Substitutions in a nanobody modelled against a fission yeast J domain

The starting design was a 124-residue nanobody (VHH) that could not be placed with confidence on its target, the J domain of the uncharacterized protein C63.13 from Schizosaccharomyces pombe. All structures and binding effects described here were computed, and none was measured in a laboratory.

Target sequence: DYYAILNITPKASAEEIKYAYKKAALETHPDRVSPSARARATEQFQLVNEAYYVLSDNSRRAQYDRES

Starting nanobody: EVQLLESGGGLVQPGGSLRLSCAASGFTFKYYFMSWVRQAPGKGPEWVSGITGLRGLTYYARSVEGRFTISRDNSKNTLYLQMNSLRAEDTAVYYCAKVRIVLGNRNVLYIDHRGQGTLVTVSS

Predicted structure:
């Protein structure tokens, strides 16, 4: 669930999505974690980026909402 | 090391069908956005289709929508492209691509790795 990955609700505005992405990206960025956690952080960072890719565009978001 | 191995290309008549496969290794396949990109003779690369890692959401270039279907099997680390109603303009080398999403003012899909490609020729 992309909304859960960004820690927002499906009713989130575009601005709320953008803010949530920036927060989640900083928290999961591989450069901001210990070396032992870096592989997992890289995977989580990719999921955060995918969530924003889908939710930040009106057409991709609408498609996601229909198919969920 | 990341490896992407495409197969399934060949010669087909207009209106025909082909199914391309891409075997992936060296990374955790299920976390990555994957795409097919094609390059026709004398032209630059053209993005064809993409599929998200987690939810399997699919996206298509307008030129192929309704004719091509991208899919993935995360248990087999394999990406597929079903190509139906093929036309001469679909003739190209088709590449499987591991995509990195680069986010900023414009969201851009960046090819991190691609395979060697598989040739599709659509001709009478």
């Amino acid at each position: 669930d992309y909304y859960a990955i960004l820690n927002i609700t499906p009713k989130a505005s575009a601005e709320e999505i953008k803010y949530a992405y920036k927060k989640a990206a900083l928290e999961t960025h591989p450069d901001r974690v210990s070396p032992s956690a870096r592989a997992r952080a890289t995977e989580q960072f990719q999921l955060v980026n995918e969530a924003y890719y889908v939710l930040s565009d009106n057409s991709r978001r609408a498609q996601y909402d229909r198919e969920s | 090391e990341v490896q992407l191995l495409e197969s399934g290309g060949g010669l087909v008549q207009p209106g025909g069908s082909l199914r391309l496969s891409c075997a992936a290794s060296g990374f955790t396949f299920k976390y990555y956005f994957m795409s097919w990109v094609r390059q026709a003779p004398g032209k630059g690369p053209e993005w064809v289709s993409g599929i998200t890692g987690l939810r399997g959401l699919t996206y298509y270039a307008r030129s192929v929508e309704g004719r091509f279907t991208i899919s993935r099997d995360n248990s087999k680390n394999t990406l597929y492209l079903q190509m139906n109603s093929l036309r001469a303009e679909d003739t190209a080398v088709y590449y499987c691509a591991k995509v990195r999403i680069v986010l900023g003012n414009r969201n851009v899909l960046y090819i991190d790795h691609r395979g060697q490609g598989t040739l599709v020729t659509v001709s009478s």

Residues are numbered sequentially along each chain, without an antibody numbering scheme. Each design was made from the best one so far, called the template, and compared with it.

1. T52H, in the nanobody's second binding loop (CDR2), was predicted to impair binding. It exchanged a small hydroxyl-bearing side chain for a bulkier imidazole ring. Neither version had a reliable position on the target, so contacts could not explain the difference. The starting design remained the template.

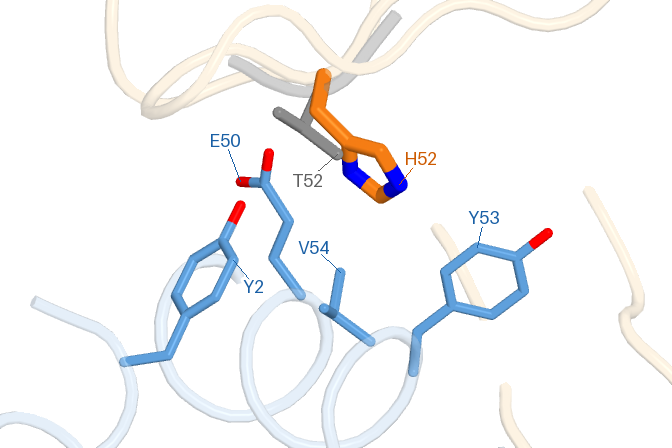
T52H near target Y2, E50, Y53 and V54, with the old side chain in gray, the new one in orange and target residues in blue. In every panel, a dashed line is a polar contact in that particular model; the description keeps to bonds found in a majority of the models.

2. In CDR1, Y32H was computed to be unfavorable. Histidine kept a ring at this position but offered less surface than tyrosine. With the complex still uncertain, the loss could not be tied to any interaction, and tyrosine was kept.

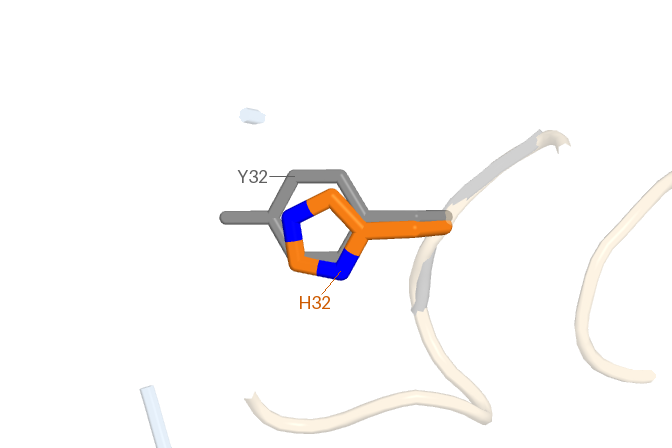
Y32H, with the old binder laid onto the new pose and no target residue close enough to draw.

3. The CDR2 pair G53R+Y59D was inferior by the score. It introduced two charges, one replacing a flexible glycine and the other an aromatic ring. No dependable arrangement emerged to show which mattered, and both were discarded.

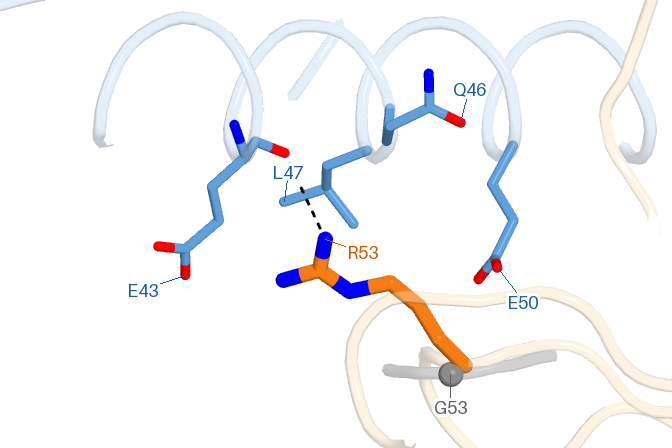
G53R beside target E43, Q46, L47 and E50.

4. T28S+L109W, in CDR1 and CDR3 respectively, was predicted to weaken binding. The first substitution removed a methyl group, while the second installed a large indole ring. The nanobody's placement was again unresolved, leaving the cause unknown and the template unchanged.

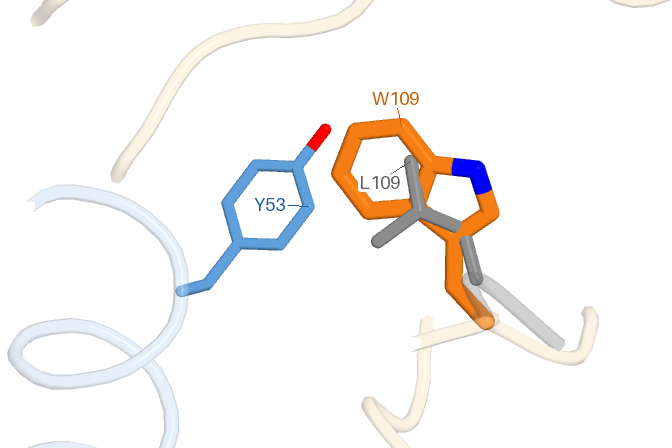
L109W shown with target Y53.

5. Y59F+R100Y, in CDR2 and CDR3, was predicted to improve binding. The nanobody now took a definite position, with F59 against target R60 and Y100 against target Q46. Aromatic rings can lie along the methylene groups and flat ends of arginine and glutamine, which may have helped seat both loops. Neither substitution could be credited alone, and both entered the template.

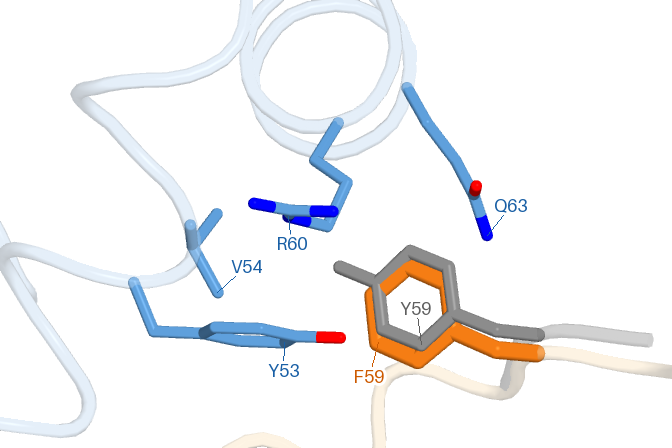
Y59F among target Y53, V54, R60 and Q63.

6. F59Y+I101V, in CDR2 and CDR3, was computed to be unfavorable and was dropped. In the template, F59 touched target R60, while I101 rested on target N49 and E50 and hydrogen-bonded through its backbone to target Q46 and N49. The variant could no longer be placed reliably. Either the restored hydroxyl or the shorter valine might have unsettled the fit.

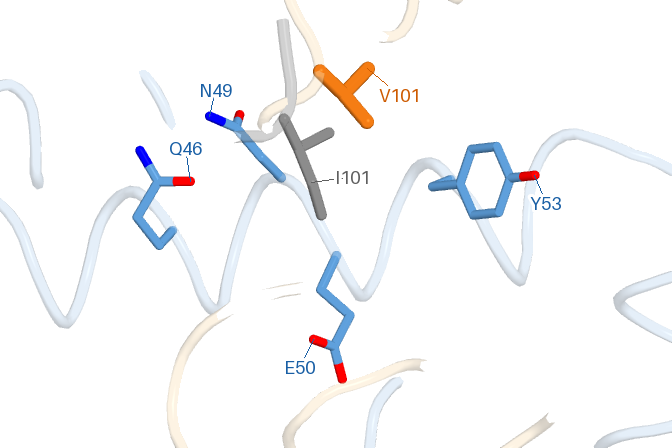
I101V with target Q46, N49, E50 and Y53.

7. The CDR1 substitution F33Y left predicted binding essentially unchanged. Both rings lay against target Y53, suggesting that the extra hydroxyl was tolerated but added little. The template retained phenylalanine.

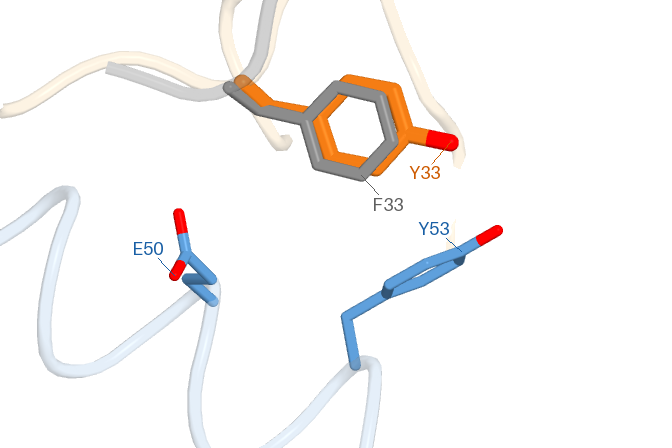
F33Y next to target E50 and Y53.

8. Y31N+T52N, spanning CDR1 and CDR2, was predicted to impair binding. Binder Y31 had covered target E43 and L47, and T52 had hydrogen-bonded to target Y2 while touching target E50. With two asparagines, the complex became uncertain. The loss of nonpolar surface or a change in hydrogen-bond geometry could have been responsible, and neither substitution was kept.

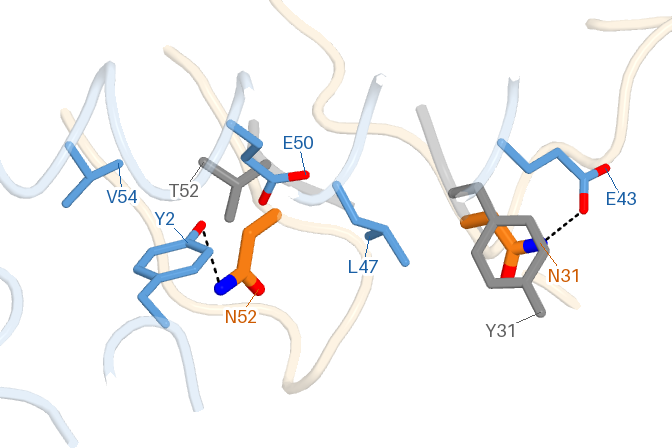
T52N and Y31N with target Y2, E43, L47, E50 and V54.

9. Within CDR3, I101Q+N107D was inferior to the template by the score. Glutamine replaced the isoleucine lying on target N49 and E50, and aspartate replaced an asparagine hydrogen-bonded to target S56. No trustworthy placement remained, and the pair was set aside. Greater flexibility at 101 may have loosened the loop, or the new charge at 107 may have suited its surroundings poorly.

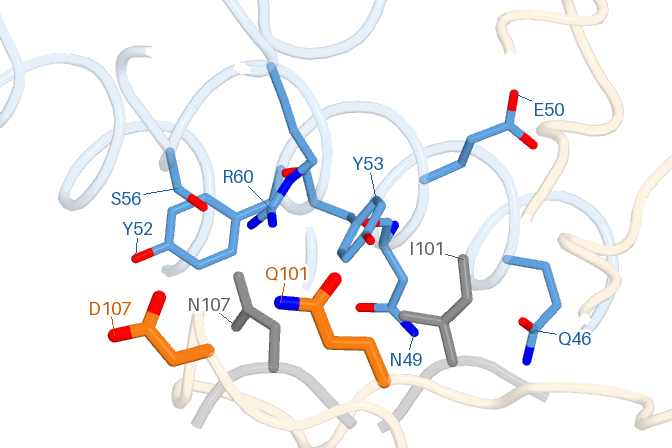
I101Q and N107D with target residues including Q46, N49, E50 and S56.

10. Y31F+L54M, in CDR1 and CDR2, was predicted to strengthen binding and became the template. F31 kept tyrosine's contacts with target E43 and L47. Whereas binder L54 had only grazed target L47 and E50, M54 reached target D1, Y2 and I5, and its backbone hydrogen-bonded to target Y2 and E50. The unbranched methionine may have let CDR2 settle closer, although its contribution was not separated from that of F31.

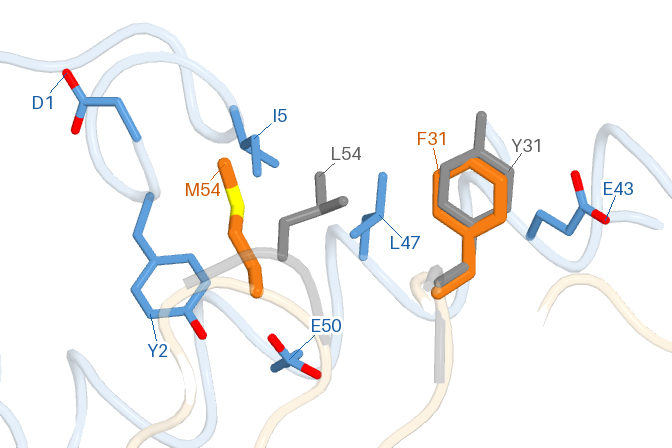
L54M and Y31F with target D1, Y2, I5, E43, L47 and E50.

11. M54N, in CDR2, was about level with the template by the score. Asparagine preserved both backbone hydrogen bonds and the packing against target Y2, but gave up target D1 and I5. Binder F31 also lost touch with target L47. This suggested that the backbone's position mattered more than methionine's reach. With no gain, M54 stayed.

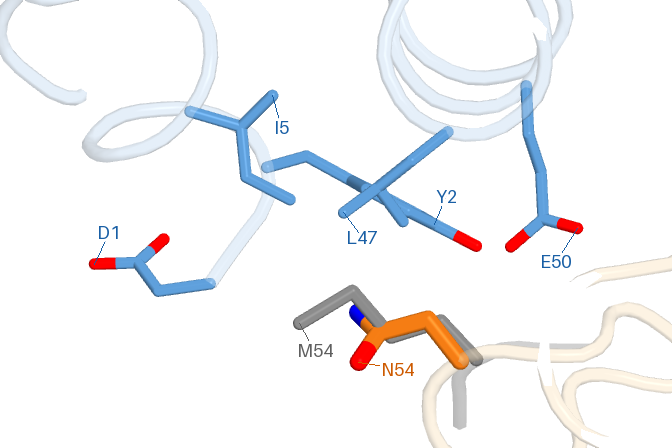
M54N near target D1, Y2, I5, L47 and E50.

12. The CDR1 pair F31Y+F33G was predicted to weaken binding greatly and was rejected. The template's F31 had met target E43 and L47, and its F33 had met target Y53, but the variant had no well-defined position. Tyrosine at 31 had been compatible with a defined complex earlier, so the likelier cause was glycine, which removed a whole ring and made the backbone more flexible.

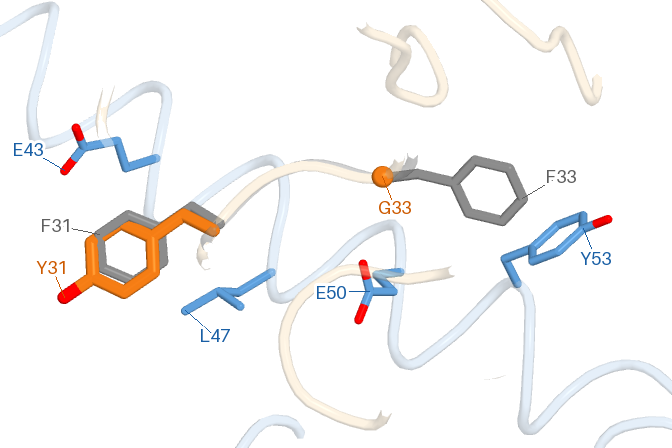
F31Y and F33G, laid onto the earlier design's pose, with target E43, L47, E50 and Y53.

13. F59Y+Y100R, in CDR2 and CDR3, was computed to be strongly unfavorable. It reversed design 5, altering the residue that now lay on target Y53 and R60 and the one that lay on target Q46. The placement became uncertain again, indicating that the gains of design 10 could not stand in for this pair. F59 and Y100 were retained.

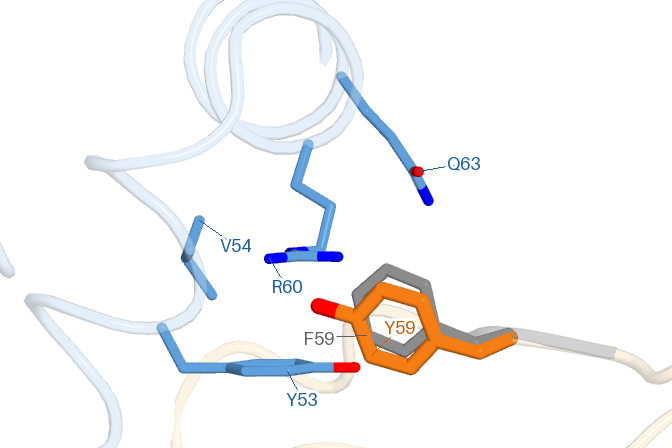
F59Y, laid onto the earlier design's pose, with target Y53, V54, R60 and Q63.

14. At the same positions, F59E+Y100N was predicted to impair binding. E59 still touched target Y53, added a hydrogen bond to it and formed a salt bridge with target R60, but N100 scarcely reached target Q46. Binder R55 and I101 gained contacts with target Y2 and Y53 respectively, while M54 lost target D1 and I5. The new polar bonds perhaps failed to repay the removal of two rings and the cost of stripping water from a charge. The template stood.

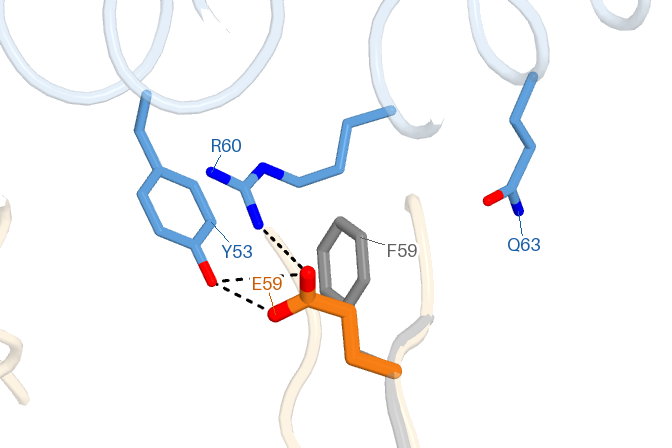
F59E beside target Y53, R60 and Q63.

15. F33R+M54V, in CDR1 and CDR2, was inferior by the score and was not adopted. Where phenylalanine had packed against target Y53, arginine only brushed that residue and target E50. The binder's new valine touched target D1 and Y2 but lacked the contact with target I5 and both backbone hydrogen bonds, which asparagine had preserved in design 11. The losses at either position might have outweighed a new contact between binder L103 and target Y53.

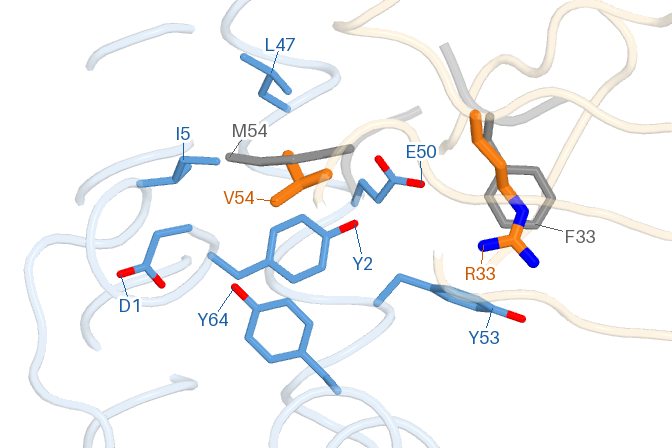
M54V and F33R with target residues including D1, Y2, I5, E50 and Y53.

16. R55S, in CDR2, was computed to be roughly neutral. Arginine had leaned on target Y64; serine kept that contact and added packing and a hydrogen bond with target Y2. The long, charged side chain thus appeared dispensable, but the extra contacts brought no clear benefit, and R55 remained.

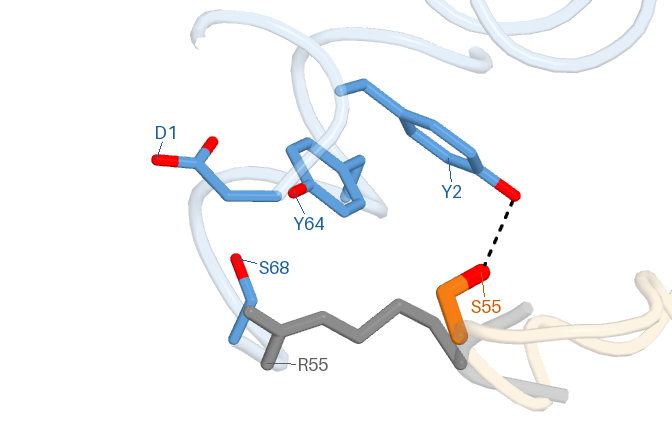
R55S with target D1, Y2, Y64 and S68.

17. T58A+V108P, in CDR2 and CDR3, was predicted to improve binding greatly. T58 had hardly met target Q63, whereas A58 hydrogen-bonded to it through the backbone. V108 had lacked a consistent partner, whereas P108 rested against target Y53. The smaller alanine may have allowed a closer approach, and proline may have stiffened CDR3 while presenting its ring to the tyrosine. Their shares were not separated, and both joined the template, despite a lost contact between binder F31 and target L47.

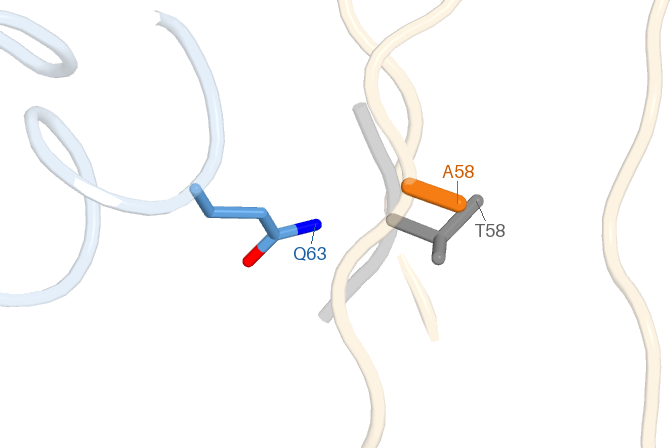
T58A shown with target Q63.

18. In CDR3, L103Y was superior by the score and was carried forward. Tyrosine kept leucine's packing against target Y21, N49 and Y52 and added hydrogen bonds to the backbone of target N49 and Y53. Elsewhere, binder Y100 gained contact with target F45, and binder Y32 lost target E43. The site appeared to suit a side chain combining a nonpolar body with a hydrogen-bonding tip.

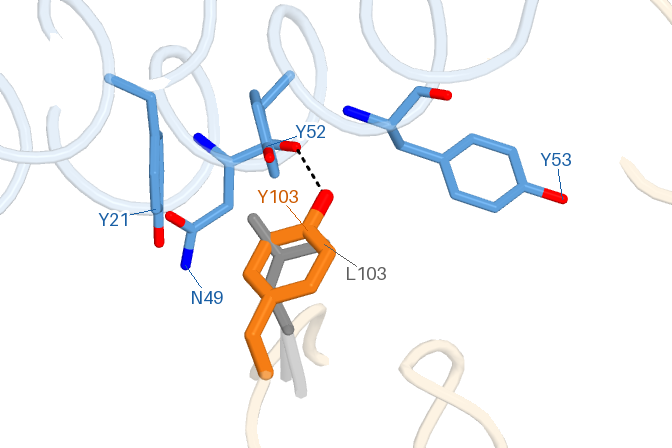
L103Y among target Y21, N49, Y52 and Y53.

19. F31Y+Y100V, in CDR1 and CDR3, was predicted to weaken binding. In this template, F31 touched target E43 and, once more, L47, but Y31 met only E43. V100 kept target Q46 and lost the contact that Y100 had made with target F45. Reduced coverage of nonpolar target residues was a plausible cause at either position, and neither substitution was kept.

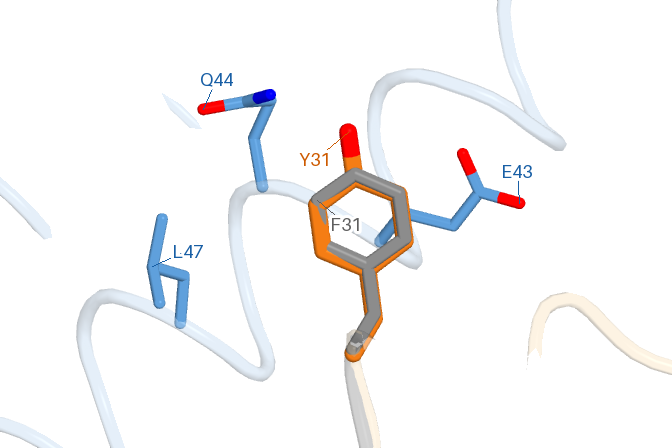
F31Y near target E43, Q44 and L47.

The best design overall was design 18, which carried Y31F+L54M+T58A+Y59F+R100Y+L103Y+V108P. It was far superior to the start by the score, and its interface was predicted with confidence.

Final nanobody: EVQLLESGGGLVQPGGSLRLSCAASGFTFKFYFMSWVRQAPGKGPEWVSGITGMRGLAFYARSVEGRFTISRDNSKNTLYLQMNSLRAEDTAVYYCAKVYIVYGNRNPLYIDHRGQGTLVTVSS

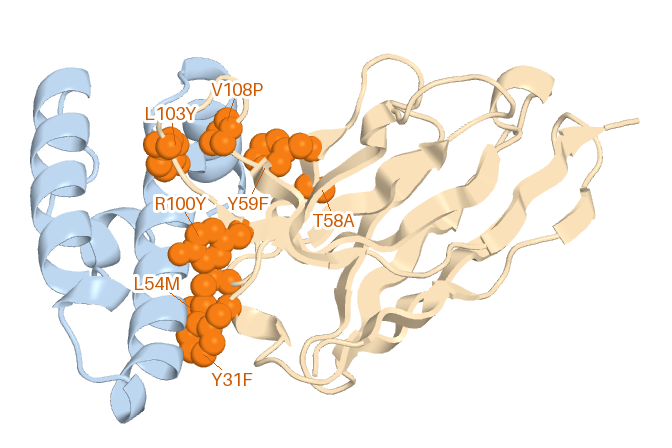
The whole final complex, with the target in pale blue, the binder in pale orange and side chains that differ from the start as orange spheres.

The predictions favored a binder that covered the target's helical surface from E43 to V54 with aromatic and other nonpolar side chains. Target Y53 was the hub, contacted by binder F33, F59, P108 and L109. Position 33 accepted either phenylalanine or tyrosine. Phenylalanine at 59 and tyrosine at 100 were favored as a pair, the former also meeting target R60 and Q63 and the latter target F45 and Q46. Tyrosine at 103, which both packed and hydrogen-bonded to the target backbone, was the only gain isolated by a single substitution. Binder F31 covered target E43 and L47, while the untested L57 lay against target V54, Q63, Y64 and E67.

The favored interface also brought the binder's backbone close enough to hydrogen-bond: G53 and M54 to target E50, A58 to target Q63, and I101 to target Q46 and N49. Binder T28 and T52 added hydrogen bonds to target E43 and Y2 respectively. Small alanine at 58 was favored together with rigid proline at 108, whereas position 54 accepted methionine or asparagine, and 55 arginine or serine.

The predictions disfavored designs that removed the rings at binder positions 31, 33, 59 or 100, returned tyrosine to 31 or 59, or replaced T52 or I101, although most of these changes came in pairs and could not be blamed individually. Extra polar bonds did not by themselves ensure better predicted binding, and their clearest benefit came where the existing packing was preserved.